# Mutating a Nanobody Against an F5/8 Type C Domain

The target was an F5/8 type C domain-containing protein from Plasmodiophoridae: MQSALSAVVRVQVSSVLNRDTASYGKQHLVDRNDQTCWNSDQGLPQSITVTMSRPVDICGVRIVFQGGFVGSRLQAWVKSCGSDTFALEKEFDAEDRNGPQDFLFDVASVERIKIVFTQSSDFFGRITIYHLDILTSTPPTEPA

The binder began as this nanobody: EVQLVESGGGLVQAGGSLRLSCVASGITFDLKYLAWYRQPPGNERDWVATIYGDRTKYADSVKGRFTVSRDNAKNTLYLQMNSLEPEDTATYYCWDYDRRIWGQGTLVTVSS

Residues are numbered sequentially along each chain, without an antibody numbering scheme. All structures and effects on binding were computational predictions, and none was measured.

The site consisted mostly of target loops. One, carrying Asp122, Phe123 and Phe124, met binder Tyr33 from CDR1 and Tyr52, Arg55 and Lys57 from CDR2. The target loops around Gln66 and Asn98 met framework residues Tyr37 and Trp47. From CDR3, Tyr97 reached target Phe69 and Arg126, and Arg100 reached target Tyr24, which lay in a helix.

## Step 1. Arg100 to Leu

Changing Arg100 in CDR3 to Leu was expected to reduce affinity sharply, so the starting design stayed. Arginine had rested against target Tyr24, whereas the leucine variant could not be placed reliably. A purely hydrocarbon side chain may have suited the polar surroundings poorly.

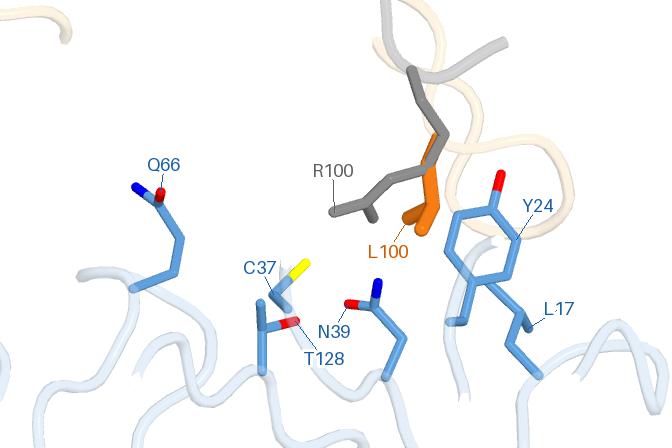
Arg100 to Leu near target Tyr24, Asn39 and Gln66, with the old side chain gray, the new one orange and target residues blue. Each close-up shows one of several predicted models, with close polar atoms joined by dashes; the text goes by what most predictions agree on, which may be fewer bonds.

## Step 2. Arg100 to Gln

With Arg100 changed to Gln, the nanobody was predicted to bind much more tightly, and this became the best design so far. Glutamine preserved the contact with target Tyr24, and binder Trp95 gained one with target Gln66. Positive charge therefore seemed unnecessary here. The shorter, still polar side chain may have let CDR3 settle closer to the target.

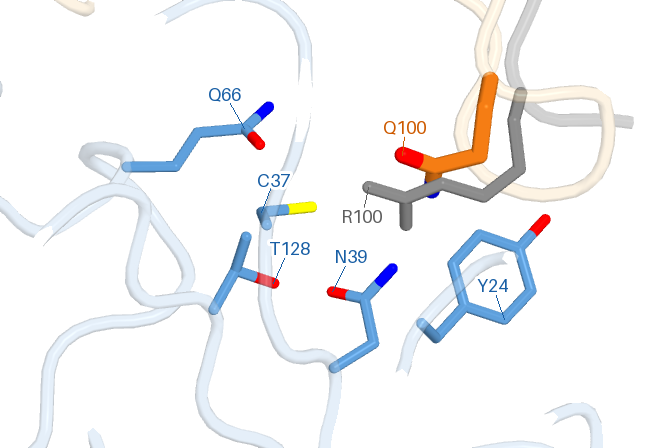
Arg100 to Gln, with target Tyr24, Asn39 and Gln66.

## Step 3. Arg55 to Gln

Predicted affinity fell far below that of the Gln100 design when Arg55 in CDR2 became Gln. Both side chains lay against target Phe123, but binder Lys57 lost a hydrogen bond it had been making to the backbone of target Gly68. Arginine may thus have helped to position its neighbors, a role that preserving the direct contact would not replace.

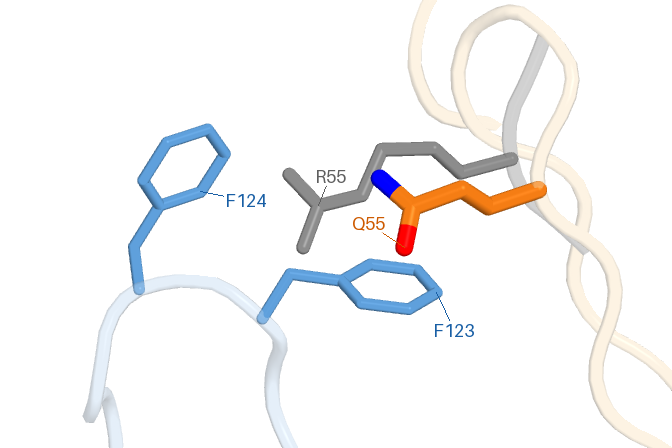
Arg55 to Gln beside target Phe123 and Phe124.

## Step 4. Tyr97 to Arg

Mutating Tyr97 in CDR3 to Arg gave a design predicted to bind far worse. The tyrosine had nestled against target Leu17, Phe69 and Arg126, and without it no dependable complex emerged. Arginine probably sacrificed ring packing while bringing a positive charge close to that of target Arg126.

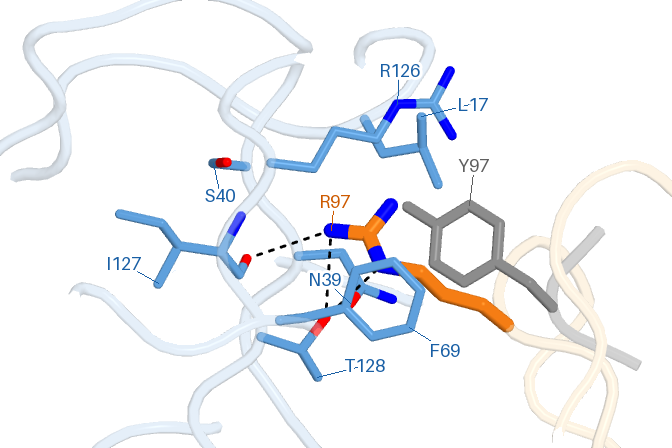
Tyr97 to Arg among target Leu17, Phe69 and Arg126.

## Step 5. Tyr33 to Trp

The CDR1 mutation Tyr33 to Trp was expected to reduce affinity greatly. Tyrosine had touched target Phe69, Phe123 and Phe124 and hydrogen-bonded to Asp122. The variant's position was uncertain, but tryptophan, although aromatic, is bulkier and lacks the hydroxyl, so it plausibly could not reproduce that fit.

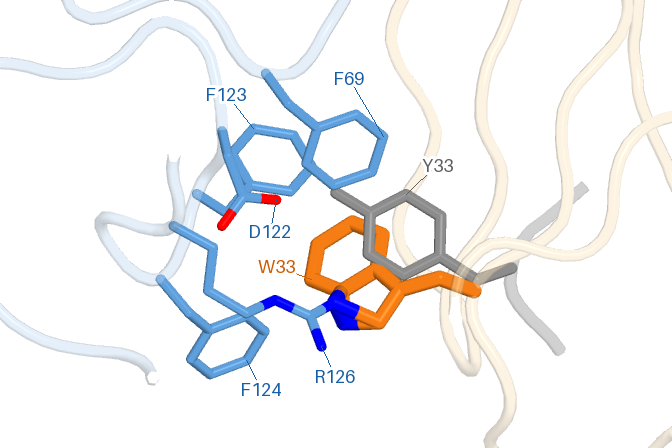
Tyr33 to Trp, with target Phe69, Asp122 and Phe123.

## Step 6. Lys57 to Ser

Shortening Lys57 in CDR2 to Ser left predicted affinity much lower. Lysine had lain along target Phe123 and donated hydrogen bonds to the target backbone at Gly68 and Ser121. No reliable arrangement was found for the variant, whose serine was probably too short to span these partners.

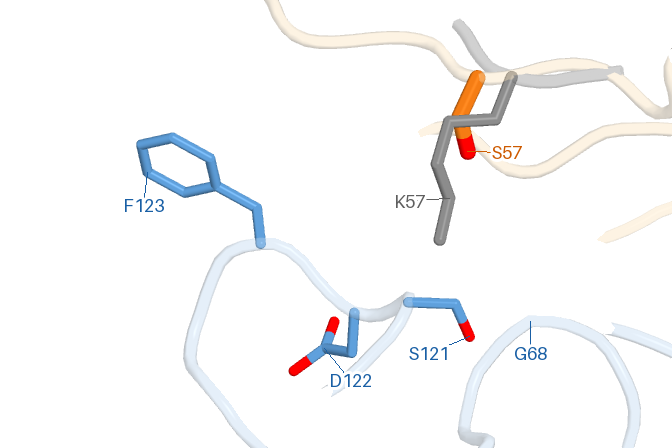
Lys57 to Ser near target Gly68, Ser121 and Phe123.

## Step 7. Thr50 to Trp

The nanobody was predicted to bind far more weakly after Thr50 in CDR2 was changed to Trp. Threonine had only grazed target Phe123, and the variant had no well-defined binding mode. A light contact need not mean spare room, and the large indole ring may have crowded the target loop.

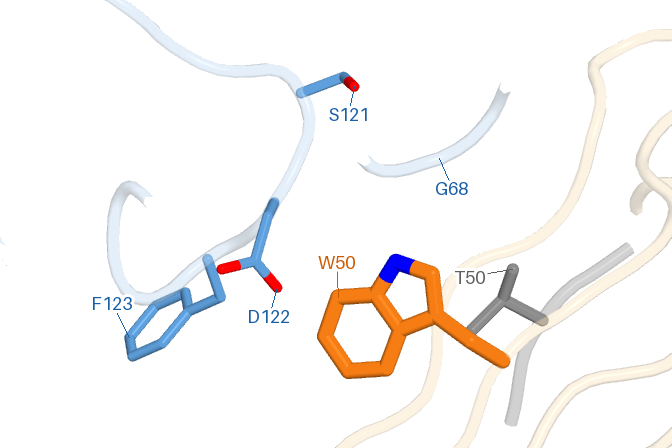
Thr50 to Trp, with target Gly68 and Phe123.

## Step 8. Tyr33 to Gln

Changing Tyr33 to Gln lowered predicted affinity steeply. The variant could not be positioned with confidence. An amide could in principle replace tyrosine's hydrogen bond to target Asp122, but it would offer little surface to the target's phenylalanines, suggesting that polarity alone was insufficient.

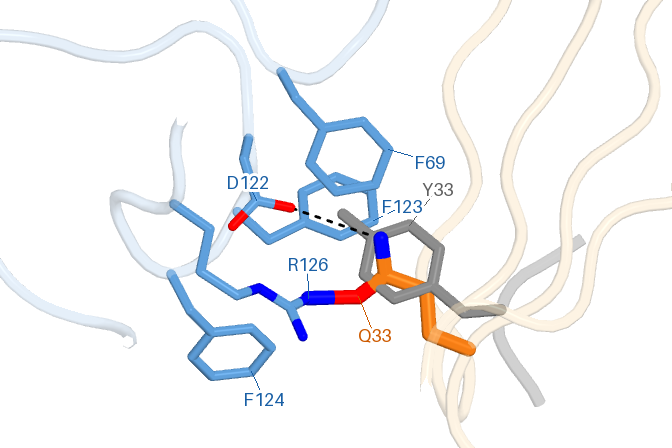
Tyr33 to Gln among target Phe69, Asp122, Phe123 and Phe124.

## Step 9. Tyr97 to Lys

The Tyr97 to Lys variant was predicted to bind much worse. Tyrosine's contacts with target Leu17, Phe69 and Arg126 gave way to an unresolved interface. As with arginine, a flexible cation seemed a poor substitute for a ring beside a positively charged target residue.

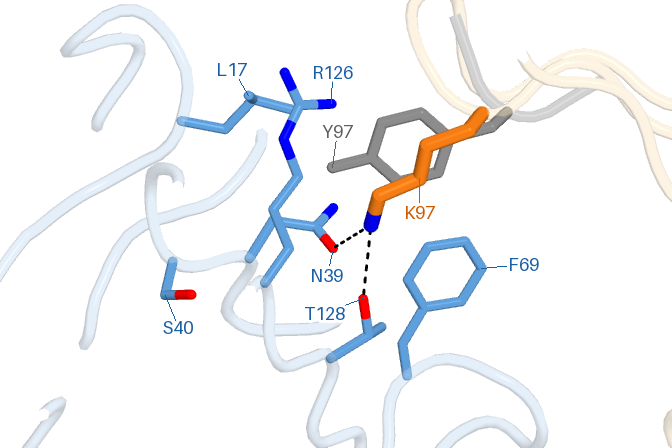
Tyr97 to Lys near target Leu17, Phe69 and Arg126.

## Step 10. Arg55 to Tyr

Mutating Arg55 to Tyr was expected to reduce affinity substantially. Arginine had leaned on target Phe123, and although two rings can pack well together, tyrosine yielded no trustworthy complex. The position may have depended on arginine's reach or charge, since cations interact favorably with aromatic faces.

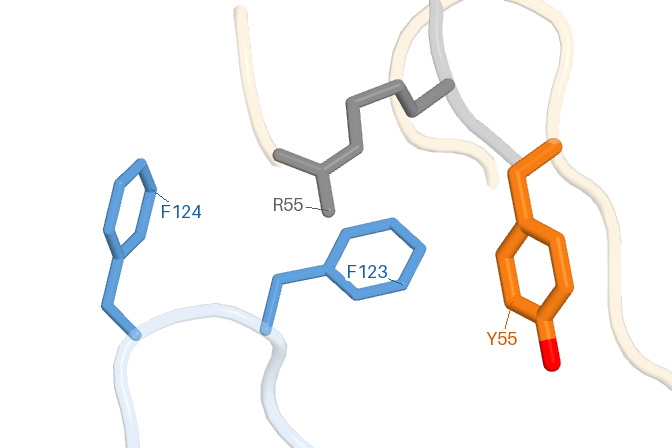
Arg55 to Tyr beside target Phe123 and Phe124.

## Step 11. Arg55 to Met

Predicted affinity was far lower with Arg55 changed to Met. The variant's placement was too uncertain to show whether contact with target Phe123 survived. Methionine is long and flexible but neutral, like the glutamine tried earlier, which pointed to arginine's charged guanidinium group as the useful feature.

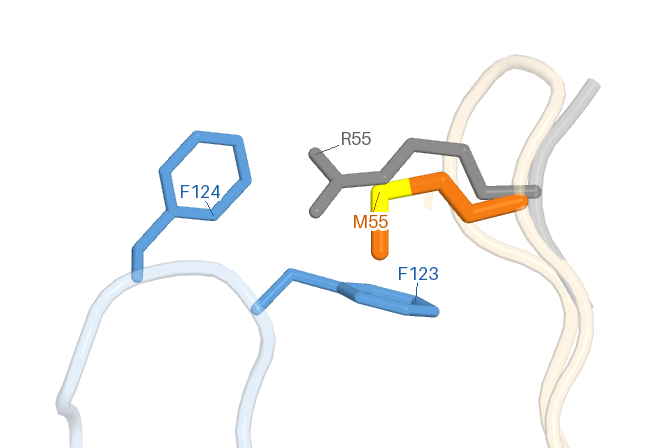
Arg55 to Met, laid onto the earlier design's pose, with target Phe123 and Phe124.

## Step 12. Tyr52 to Ile

With Tyr52 in CDR2 changed to Ile, the design was predicted to bind much more weakly. Tyrosine had pressed against target Phe123 and Phe124, while the variant found no convincing fit. Isoleucine is hydrophobic, but its short, branched shape probably could not cover these rings as well.

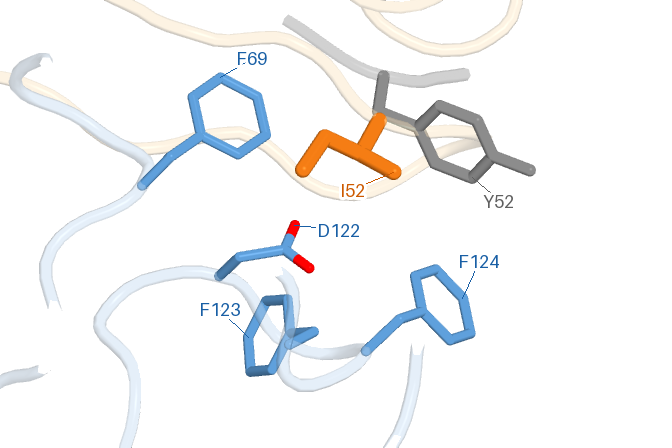
Tyr52 to Ile next to target Phe123 and Phe124.

## Step 13. Phe29 to Ser

The CDR1 mutation Phe29 to Ser was expected to enhance affinity, and Ser29 joined Gln100 in the best design so far. Neither phenylalanine nor serine touched the target consistently, so the contacts did not explain the gain. An indirect effect on the loop carrying binder Tyr33 was one possibility.

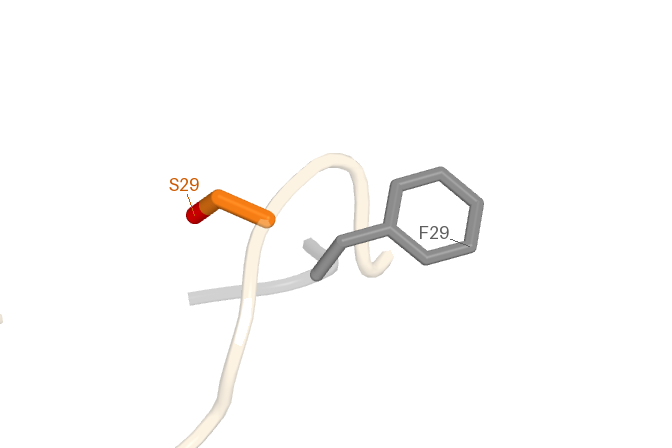
Phe29 to Ser, with no target residue close enough to be drawn.

## Step 14. Tyr97 to Glu

Changing Tyr97 to Glu in the design carrying Ser29 and Gln100 made predicted affinity far lower. Tyrosine had contacted target Leu17, Phe69 and Arg126, hydrogen-bonding to the last. Glutamate might have paired with that arginine, yet no reliable complex appeared. Since both signs of charge fared badly, loss of the ring was the likeliest common cause.

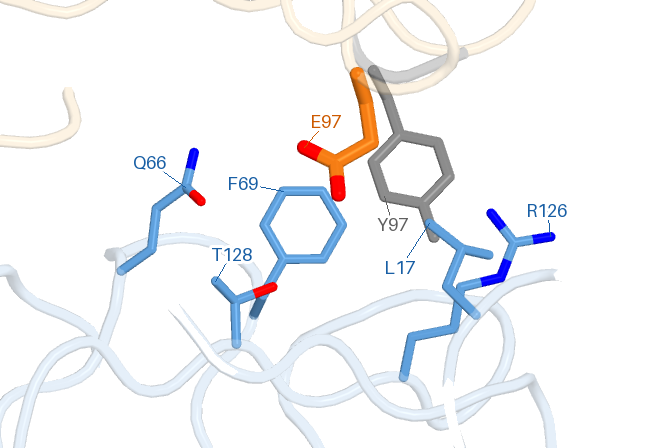
Tyr97 to Glu, laid onto the earlier design's pose, with target Leu17, Phe69 and Arg126.

## Step 15. Trp95 to Met

The nanobody was predicted to bind far worse when Trp95 in CDR3 became Met. In the best design so far, tryptophan only brushed target Gln66 and Phe69, and the variant could not be placed securely. Such light contacts hardly accounted for the loss. The large ring may instead have supported the shape of CDR3.

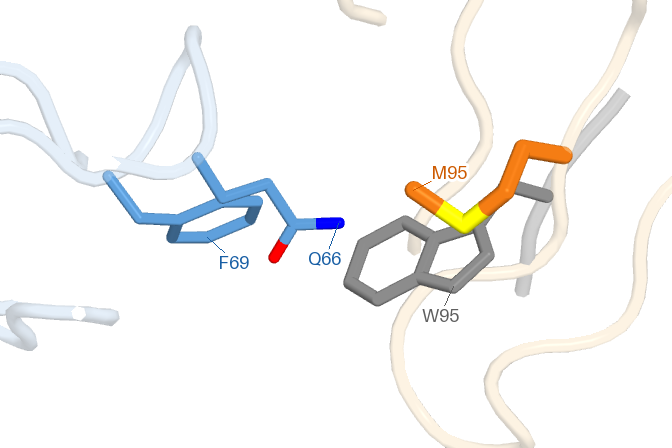
Trp95 to Met near target Gln66 and Phe69.

## Step 16. Tyr52 to Gln

Mutating Tyr52 to Gln was expected to reduce affinity severely. The ring had met target Phe123 and Phe124, whereas the amide left the binding mode undetermined. Neither a polar nor an aliphatic replacement had served, suggesting a preference for aromatic packing.

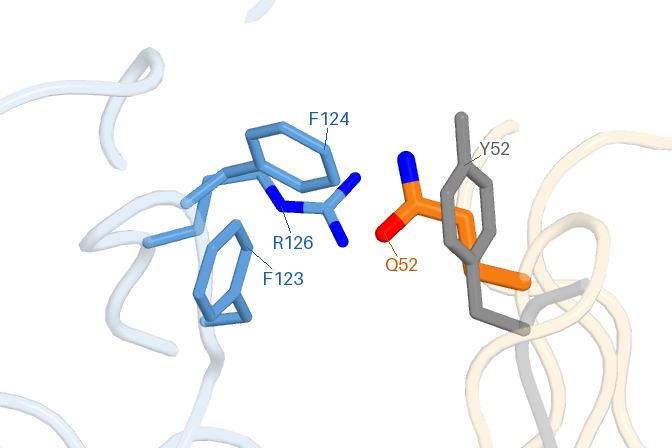
Tyr52 to Gln, with target Phe123, Phe124 and Arg126.

## Step 17. Tyr33 to Leu

The Tyr33 to Leu variant was predicted to bind much more weakly. Its interface could not be modelled dependably. Leucine offered hydrophobic surface to the target's phenylalanines, but neither a ring nor a hydroxyl for target Asp122. Together with tryptophan and glutamine, it implied that the position favored tyrosine's particular combination of shape and hydrogen bonding.

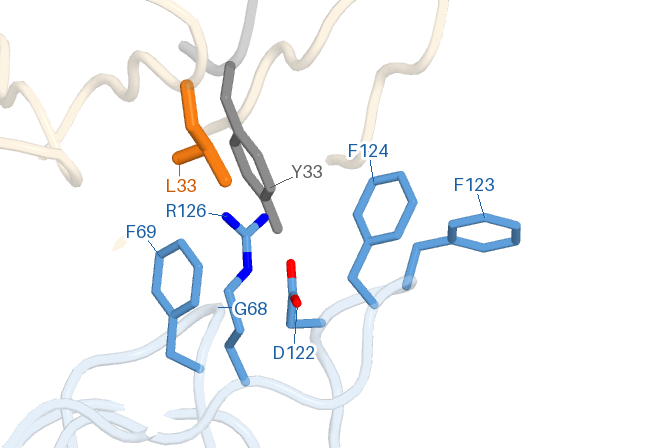
Tyr33 to Leu among target Phe69, Asp122, Phe123 and Phe124.

## The final design and what the target favored

The best design overall carried Arg100 to Gln and Phe29 to Ser: EVQLVESGGGLVQAGGSLRLSCVASGITSDLKYLAWYRQPPGNERDWVATIYGDRTKYADSVKGRFTVSRDNAKNTLYLQMNSLEPEDTATYYCWDYDRQIWGQGTLVTVSS

It was predicted to bind far better than the starting nanobody, although confidence in its modelled interface was moderate.

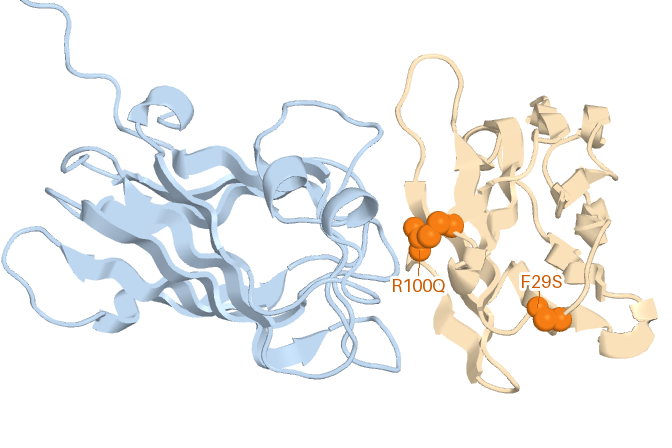
The final complex, with the target pale blue, the binder pale orange and the side chains of Ser29 and Gln100 as orange spheres.

The predictions favored binder tyrosines against the target's phenylalanines. Tyr33 combined ring packing with a hydrogen bond to target Asp122, Tyr52 covered target Phe123 and Phe124, and Tyr97 met target Leu17, Phe69 and Arg126. Long, positive side chains were preferred at binder positions 55 and 57, beside target Phe123. Neutral, polar Gln100 did best against target Tyr24, and serine outperformed phenylalanine at binder position 29, outside the contact surface.

The framework also contributed in the final model. Binder Tyr37 hydrogen-bonded to target Gln66 and Gly67, and binder Asp46 and Trp47 to target Asn98, but no alternatives were tried there.

The predictions argued against replacing Tyr33, Tyr52 or Tyr97, neutralizing Arg55, shortening Lys57 to serine, or putting tryptophan at binder position 50 or leucine at 100. They also favored keeping binder Trp95, despite its slight contact with the target.